# Antibody substitutions against a Flavobacterium DUF2007 protein

The target was a DUF2007 domain-containing protein from Flavobacterium: MGMMKVFSGGETLALTLQTKLEEAGVDTIVKNNVQTAKVSGAGAKGLAVEVFINEAYFAKANPVIEAFRMSLG

The starting binder was an antibody Fv: VH: QVQLVQSGAEVKKPGSSVKVSCKASGYTSDYSGISWVRQAPGQGLEYLGIIIPLFNKVNYNEKFKGRVTITADKSTSTAYMELSSLRSEDTAVYYCARFAFYYSGGGMGDDVWGQGTMVTVSS VL: DVVMTQSPLSLPVTLGQPASISCRSSQSLVYFFGVNLLYWFQQRPGQSPRRLIYKASNRDSGVPDRFSGSGSGTDFTLKISRVEAEDVGVYYCMQSLKVPITFGQGTKLEIK

Backbone model:
Amino acid sequence: MGMMKVFSGGETLALTLQTKLEEAGVDTIVKNNVQTAKVSGAGAKGLAVEVFINEAYFAKANPVIEAFRMSLG
Amino acid sequence: QVQLVQSGAEVKKPGSSVKVSCKASGYTSDYSGISWVRQAPGQGLEYLGIIIPLFNKVNYNEKFKGRVTITADKSTSTAYMELSSLRSEDTAVYYCARFAFYYSGGGMGDDVWGQGTMVTVSS
Amino acid sequence: DVVMTQSPLSLPVTLGQPASISCRSSQSLVYFFGVNLLYWFQQRPGQSPRRLIYKASNRDSGVPDRFSGSGSGTDFTLKISRVEAEDVGVYYCMQSLKVPITFGQGTKLEIK
């Protein structure tokens, strides 16, 4: 079982998805590549905030991920 | 078991608005949204938009931008679709539907469709 | 928007014979783990649509096993192994991978 990326995008959306996944009982890892680049002095162009879950929990996560995806326009 | 019951048929003049209700009875999942789909006589299915309570969002088909408003009243378990500036081309049966999210092995279950609401737009 | 194209649009079939309906999408419908977000609906005359198939190949509860779905990526097929009189109606494919949700034009199945 590995980690899978379920979102890559803006910080506000990433944190919104994280919150709803964790409320549904799915643990997440958020990787803020923009913040990491700022701290290290590297450029942030093209970087995103990424949300990961353990793929073993995808069945539990999928209804939340689907609702999130359908909420984006 | 979930049922979706829609308001009755309407006859409207061009330029007016119509608001169709869709009442859910039985248990509804917090994750499922209510979608609206229409079907002009003899024609296929056309998606209007969806309201998604989990994220407090409504997502519209941009084809109907500015004319469709989708809302919900959680206290009555009722969703609404309002279409404004009606034209004769808007004559159709309007359905509400709950599309279950199908990927998970434990599944959110079956899709459910309302019975349809005929909206006739004529002068 | 993802364009869904069905073939044929009119399908006269002899009772008891097989029927096959094609659906092609303008984009791949592949989701996580190779799952295809493609669905088949049946609309009998005068009725609301009813989902038959979800995730390209899975039958909904209560759908007879003479209905089967197959395909992946951009090409999908609904098959009826032995057409019955109650199968008359219009069949639609639908995709939910991209917003807005889009449907095929419909295939009208008739007994000839």
């Amino acid at each position: 079982m590995g980690m899978m990326k379920v979102f890559s995008g803006g910080e506000t959306l990433a944190l919104t998805l994280q919150t709803k996944l964790e409320e549904a009982g799915v643990d997440t890892i958020v990787k803020n590549n923009v913040q990491t680049a700022k701290v290290s002095g590297a450029g942030a162009k093209g970087l995103a905030v990424e949300v990961f879950i353990n793929e073993a929990y995808f069945a539990k996560a999928n209804p939340v991920i689907e609702a999130f995806r359908m909420s984006l326009g | 078991q979930v049922q979706l019951v829609q308001s009755g048929a309407e006859v409207k003049k061009p330029g007016s608005s119509v608001k169709v209700s869709c009442k859910a009875s039985g248990y509804t999942s917090d994750y499922s949204g209510i979608s609206w789909v229409r079907q002009a006589p003899g024609q296929g299915l056309e998606y209007l938009g969806i309201i998604i309570p989990l994220f407090n969002k409504v997502n519209y088909n941009e084809k109907f931008k500015g004319r469709v408003t989708i809302t919900a009243d959680k206290s009555t378990s009722t969703a609404y679709m309002e279409l404004s500036s009606l034209r004769s081309e808007d004559t159709a049966v309007y359905y509400c539907a709950r599309f279950a999210f199908y990927y998970s092995g434990g599944g959110m279950g079956d899709d459910v469709w309302g019975q349809g609401t005929m909206v006739t737009v004529s002068s | 928007d993802v364009v869904m194209t069905q073939s044929p649009l009119s399908l006269p079939v002899t009772l008891g014979q097989p029927a096959s309906i094609s659906c092609r999408s303008s984009q791949s419908l592949v989701y996580f783990f190779g799952v295809n977000l493609l669905y088949w609906f049946q609309q009998r005359p005068g009725q609301s649509p009813r989902r038959l198939i979800y995730k390209a190949s899975n039958r909904d509860s209560g759908v007879p096993d003479r209905f089967s779905g197959s395909g992946s990526g951009t090409d999908f097929t609904l098959k009826i192994s032995r057409v019955e009189a109650e199968d008359v109606g219009v069949y639609y494919c639908m995709q939910s991978l991209k917003v807005p949700i889009t449907f095929g034009q419909g295939t009208k199945l008739e007994i000839k």

The site centered on a helical stretch of the target running from F58 to S71, flanked by T16 and K20 on another helix and M4 to V6 on a strand. Heavy CDR-H2 lay against target K20, A67 and F68, while CDR-H3 reached target E66. Light CDR-L1 covered target M4, V6 and F58, and CDR-L3 met target R69 and M70.

All structures and binding outcomes here were predicted by a model, not measured. Antibody residues are marked heavy or light and numbered sequentially along each chain.

## Heavy N59D + heavy S104A

This mutant came out far behind the start in the prediction. Heavy N59 in CDR-H2 had hydrogen-bonded to the backbone of target M70 and L72, while heavy S104 in CDR-H3 only grazed the surface. The mutant could not be placed reliably. Aspartate lacks asparagine's hydrogen-bond donor, which may have mattered.

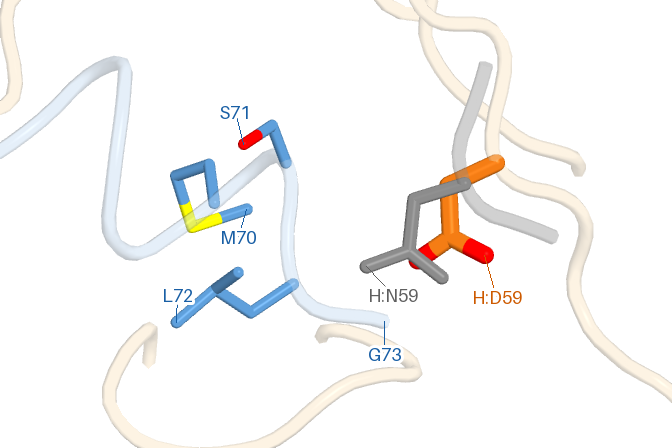
Heavy N59D beside target M70, S71 and L72, with the old side chain gray, the new one orange and target residues blue. Dashes in these pictures mark polar contacts in a single prediction; some don't hold up in repeat predictions, and the text doesn't count them.

## Heavy L54D + light F33M

The pair brought a large predicted loss. Heavy L54 had rested on target K20 and V64, and light F33 on target M4, E55 and F58. No dependable pose emerged afterward. Putting a charge beside a valine and removing an aromatic ring could each have disrupted nonpolar packing.

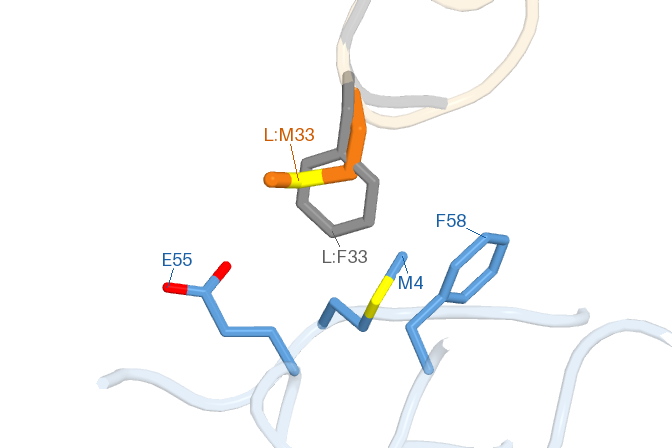
Light F33M, overlaid on the earlier pose, near target M4, E55 and F58.

## Heavy I52V + light F32Y + light L97I

A predicted gain made this mutant the running best. The smaller heavy V52 still touched target A67, M70 and S71, and light I97 kept the backbone hydrogen bond to target R69. Light Y32 stayed on target M4 and F58, trading contact with V6 for a hydrogen bond to the K5 backbone. No single substitution could be credited.

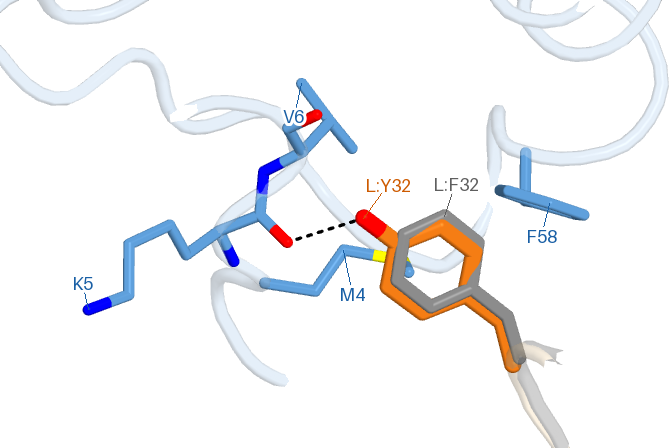
Light F32Y with target M4, K5, V6 and F58.

## Heavy L54I + heavy Y102G

These substitutions came out ahead in the prediction and were carried forward. Heavy I54 kept target K20 but let go of V64. In CDR-H3, heavy Y102 had hardly reached target N62, whereas the glycine's backbone hydrogen-bonded to target E66, perhaps thanks to its flexibility. Target E66 also gained a salt bridge to light K55 while losing a hydrogen bond to light Y31.

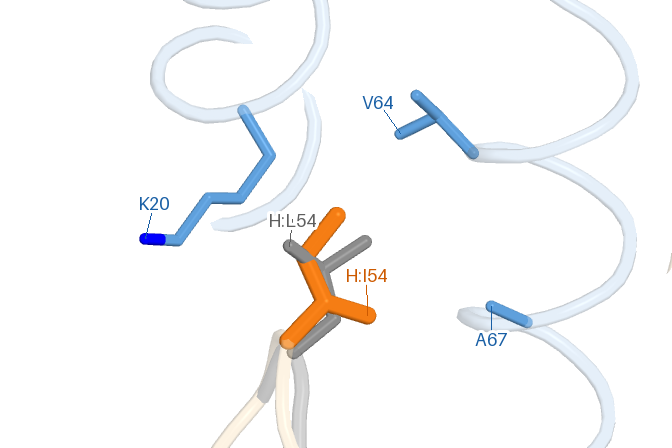
Heavy L54I next to target K20, V64 and A67.

## Heavy G102E + light F33Y + light I101E

The prediction put this mutant far behind the running best. Heavy E102 lost the backbone bond to target E66, and light E101 only brushed target M70, where isoleucine had packed. Light Y33 preserved contact with target M4 and F58. The glutamates were the likelier problem, one placed near another acid and the other near a nonpolar methionine.

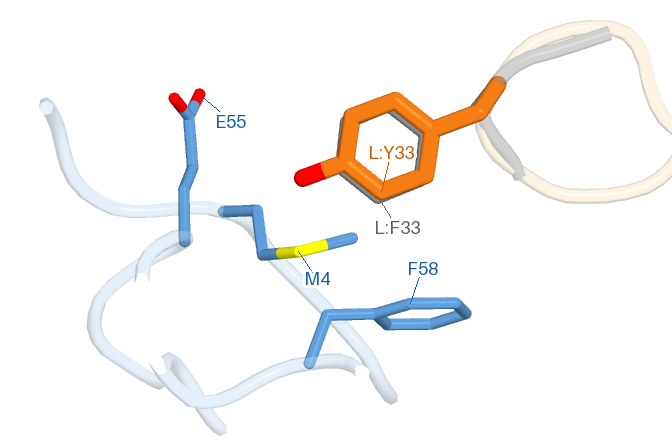
Light F33Y alongside target M4, E55 and F58.

## Heavy F55V + light Y31K

A large predicted loss followed, with no trustworthy pose. Heavy F55 had spanned target T16, K20, V64, A67 and F68. Light Y31 had lain against target F58, N62, E66 and R69, hydrogen-bonding to N62. A short valine and a flexible, charged lysine probably could not replace two such broad ring surfaces.

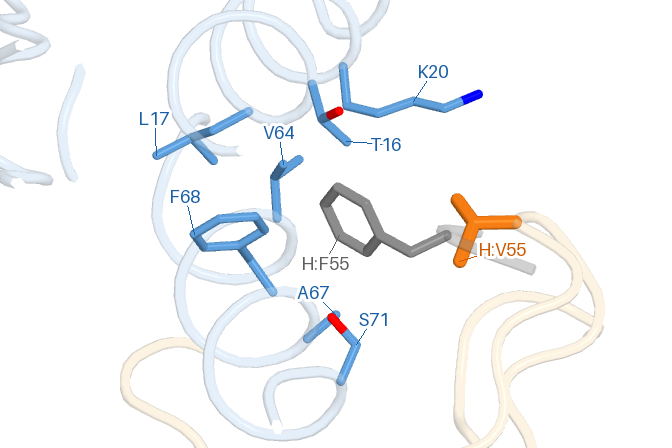
Heavy F55V, overlaid on the earlier pose, among target T16, K20, V64, A67 and F68.

## Heavy Y31I + heavy F101I

This mutant fell far behind in the prediction. In CDR-H1, heavy I31 held target P63 but lost V64. Heavy F101 had covered target E66, A67 and M70, while isoleucine reached only M70. Target E66 also lost its links to heavy G102 and light K55, suggesting that one or both rings helped position nearby loops.

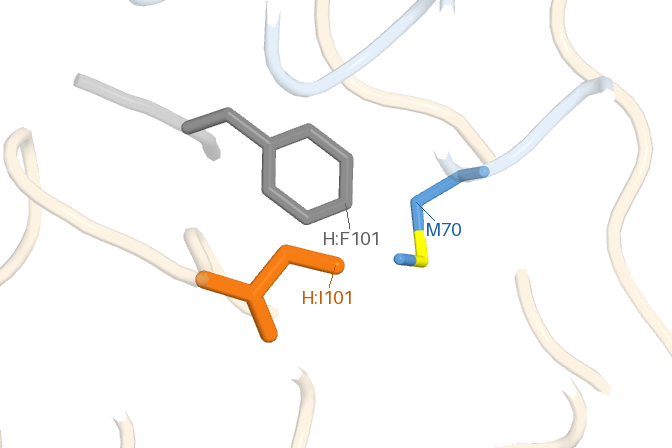
Heavy F101I near target M70, with the old binder laid onto the new pose.

## Light F33W + light S96D

Here the predicted loss was large. Light W33 added target V6 and I65 to its contacts with M4 and F58. Light S96 had skimmed target M70, and aspartate formed a salt bridge with target R69 but sat close to the negative E66. Hydrogen bonds from heavy G102 to target E66 and light Y31 to target N62 disappeared, so repulsion or extra bulk may have outweighed the new contacts.

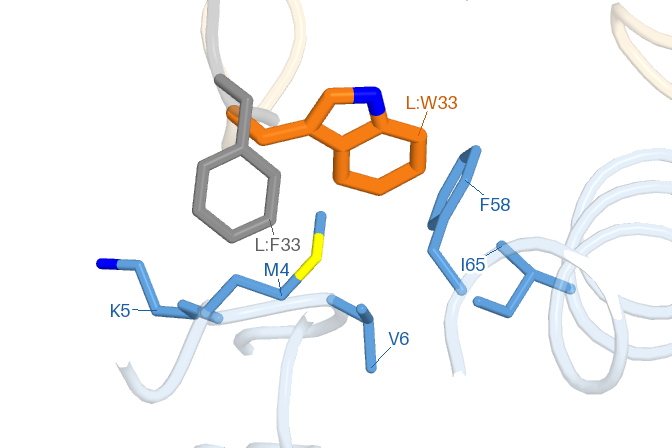
Light F33W with target M4, V6, F58 and I65, the old binder laid onto the new pose.

## Heavy F101Y + light Y32W

Enlarging both aromatics gave a large predicted loss. Heavy Y101 retained target M70 but not E66 or A67, and E66 parted from heavy G102 and light K55. Light W32 still covered target M4, V6 and F58, without tyrosine's hydrogen bonds to the strand backbone. The resemblance to heavy I101 suggested that this CDR-H3 position fitted phenylalanine closely.

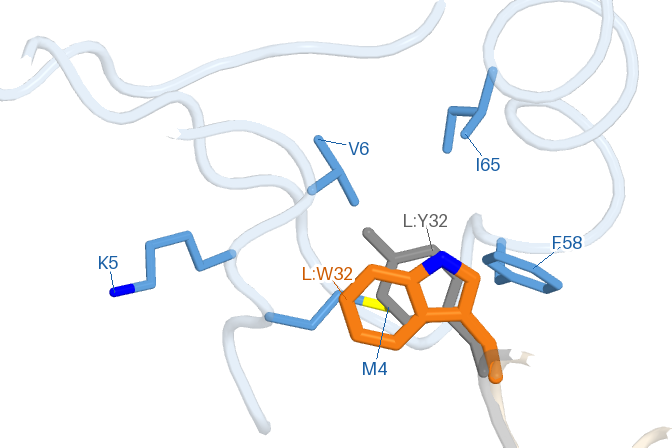
Light Y32W beside target M4, K5, V6 and F58.

## Heavy Y31L + heavy F55I + heavy F101V

Replacing three rings left the mutant far behind in the prediction. Heavy L31 slipped off target P63 and V64. Heavy I55 touched target A67, F68 and S71 but no longer T16, K20 or V64, and heavy V101 kept only target M70. These branched side chains apparently lacked the reach of the aromatics.

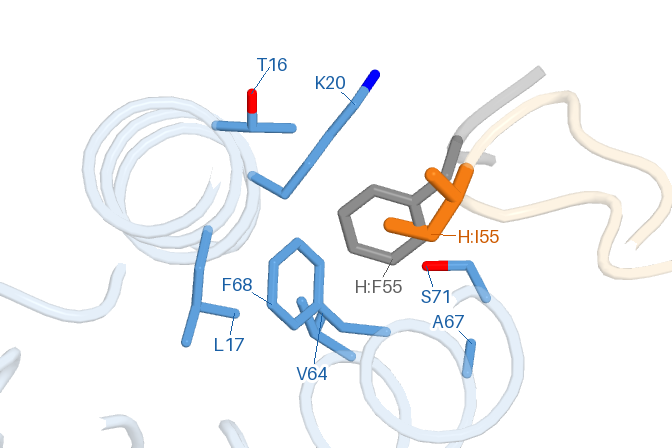
Heavy F55I among target T16, K20, V64, A67, F68 and S71.

## Heavy Y31L + heavy G102L + light L37Y

The result was a large predicted loss. Heavy L31 again found no stable contact. Heavy L102 packed against target E66 and A67 at the expense of glycine's backbone bond. In CDR-L1, light Y37 pressed on target E66 and R69, where leucine had scarcely reached E66, and light Y31 shifted from target N62 and E66 to V6. Crowding around E66 was a plausible cause.

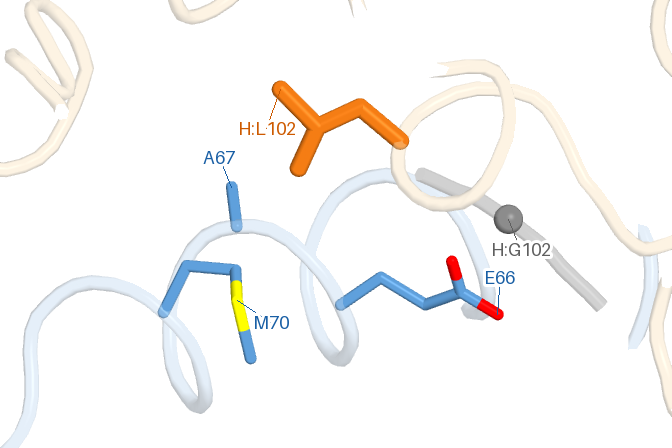
Heavy G102L near target E66, A67 and M70, with the old binder laid onto the new pose.

## Heavy D110I + light Y32F

This mutant came out ahead in the prediction and became the running best. Light F32 kept the packing on target M4, V6 and F58, so tyrosine's hydrogen bonds appeared dispensable. Neither heavy D110 nor I110 contacted the target steadily, but removing the charge may have reshaped CDR-H3: heavy F99 now met target M70, and the heavy G107 backbone bonded to target E66. The light K55 salt bridge was lost, and heavy I54 exchanged packing on target K20 for a backbone hydrogen bond.

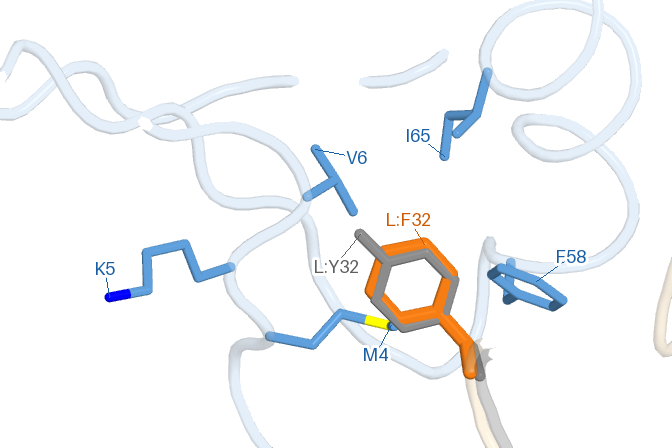
Light Y32F with target M4, K5, V6 and F58.

## Heavy F55L + light F32L + light I97F

Together these produced a predicted loss. Heavy L55 held target K20, A67 and F68 but gave up T16 and V64, and light L32 lost target V6. Light F97 made the same backbone bond to target R69 as leucine and isoleucine had, which pointed toward the two missing rings as the cause.

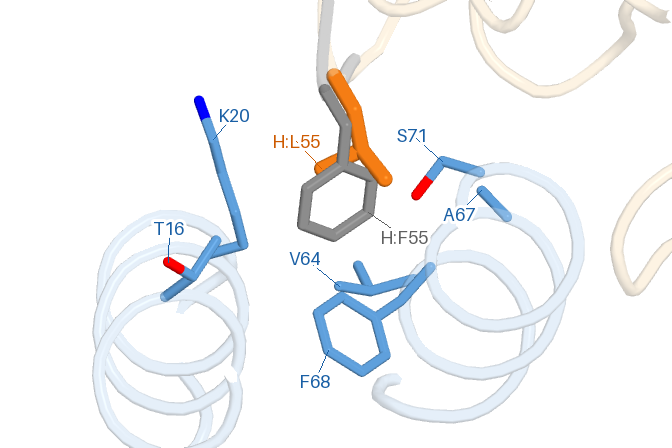
Heavy F55L among target T16, K20, V64, A67 and F68.

## Heavy I50M + heavy I54L

The prediction was about level, so the running best stayed. In CDR-H2, heavy M50 settled against target M70, which isoleucine had only grazed. Heavy L54 kept the backbone bond to target K20 and added contact with V64 and A67. Extra nonpolar contact here brought no evident net benefit.

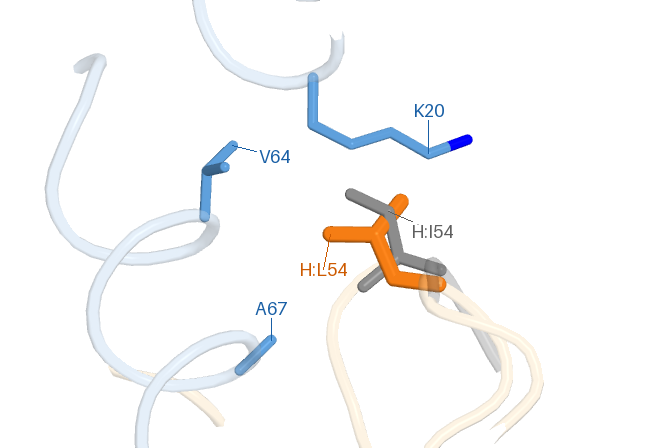
Heavy I54L next to target K20, V64 and A67.

## Heavy G105E + heavy G107H + light I101L

This mutant came out behind in the prediction. Heavy G105 had brushed target F58 and heavy G107 had bonded to target E66, but neither replacement made lasting contact. The heavy G102 bond to E66 vanished too, and light L101 largely lost target M70. A less flexible CDR-H3 and a poorer fit to the methionine may both have contributed.

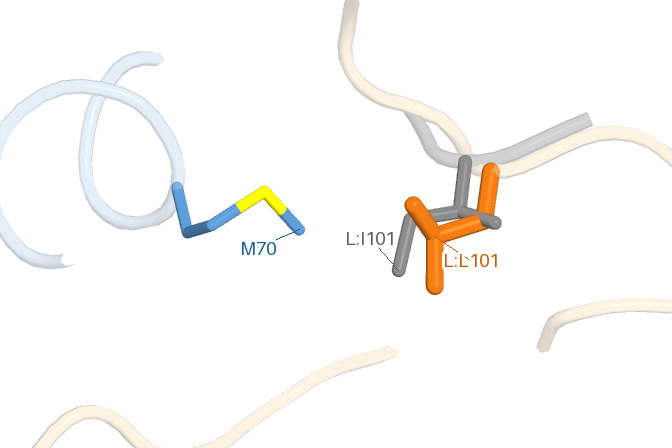
Light I101L beside target M70.

## The overall best design

The best design carried heavy I52V + heavy L54I + heavy Y102G + heavy D110I + light L97I, with light F32 back as it began, for a large predicted gain over the start.

Its sequence was: VH: QVQLVQSGAEVKKPGSSVKVSCKASGYTSDYSGISWVRQAPGQGLEYLGIIVPIFNKVNYNEKFKGRVTITADKSTSTAYMELSSLRSEDTAVYYCARFAFGYSGGGMGIDVWGQGTMVTVSS VL: DVVMTQSPLSLPVTLGQPASISCRSSQSLVYFFGVNLLYWFQQRPGQSPRRLIYKASNRDSGVPDRFSGSGSGTDFTLKISRVEAEDVGVYYCMQSIKVPITFGQGTKLEIK

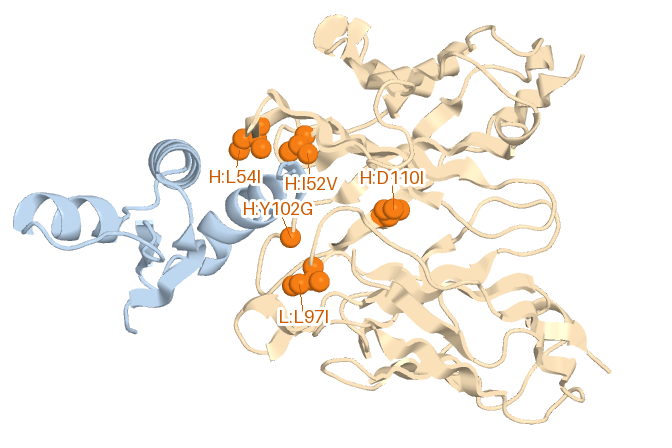
The final complex, with the target pale blue, the binder pale orange and side chains that differ from the start as orange spheres.

## What this target wants from a binder

The predictions favored aromatic rings over the target's nonpolar patches: heavy Y31 on target P63 and V64, heavy F55 between the helices, heavy F101 on target E66, A67 and M70, and light F32 and F33 on target M4 and F58. Light Y31 added a hydrogen bond to target N62.

Around target E66, they favored backbone hydrogen bonds from heavy G102 and G107. Around target M70, they favored nonpolar side chains such as heavy V52 and light I101, with heavy N59 bonding to the nearby target backbone.

Mutants fared poorly in the predictions when they swapped those rings for aliphatic side chains, put tryptophan in CDR-L1, replaced the CDR-H3 glycines, or brought acids near target E66, M70 or V64. Because substitutions always came in groups, each of these preferences remains an inference.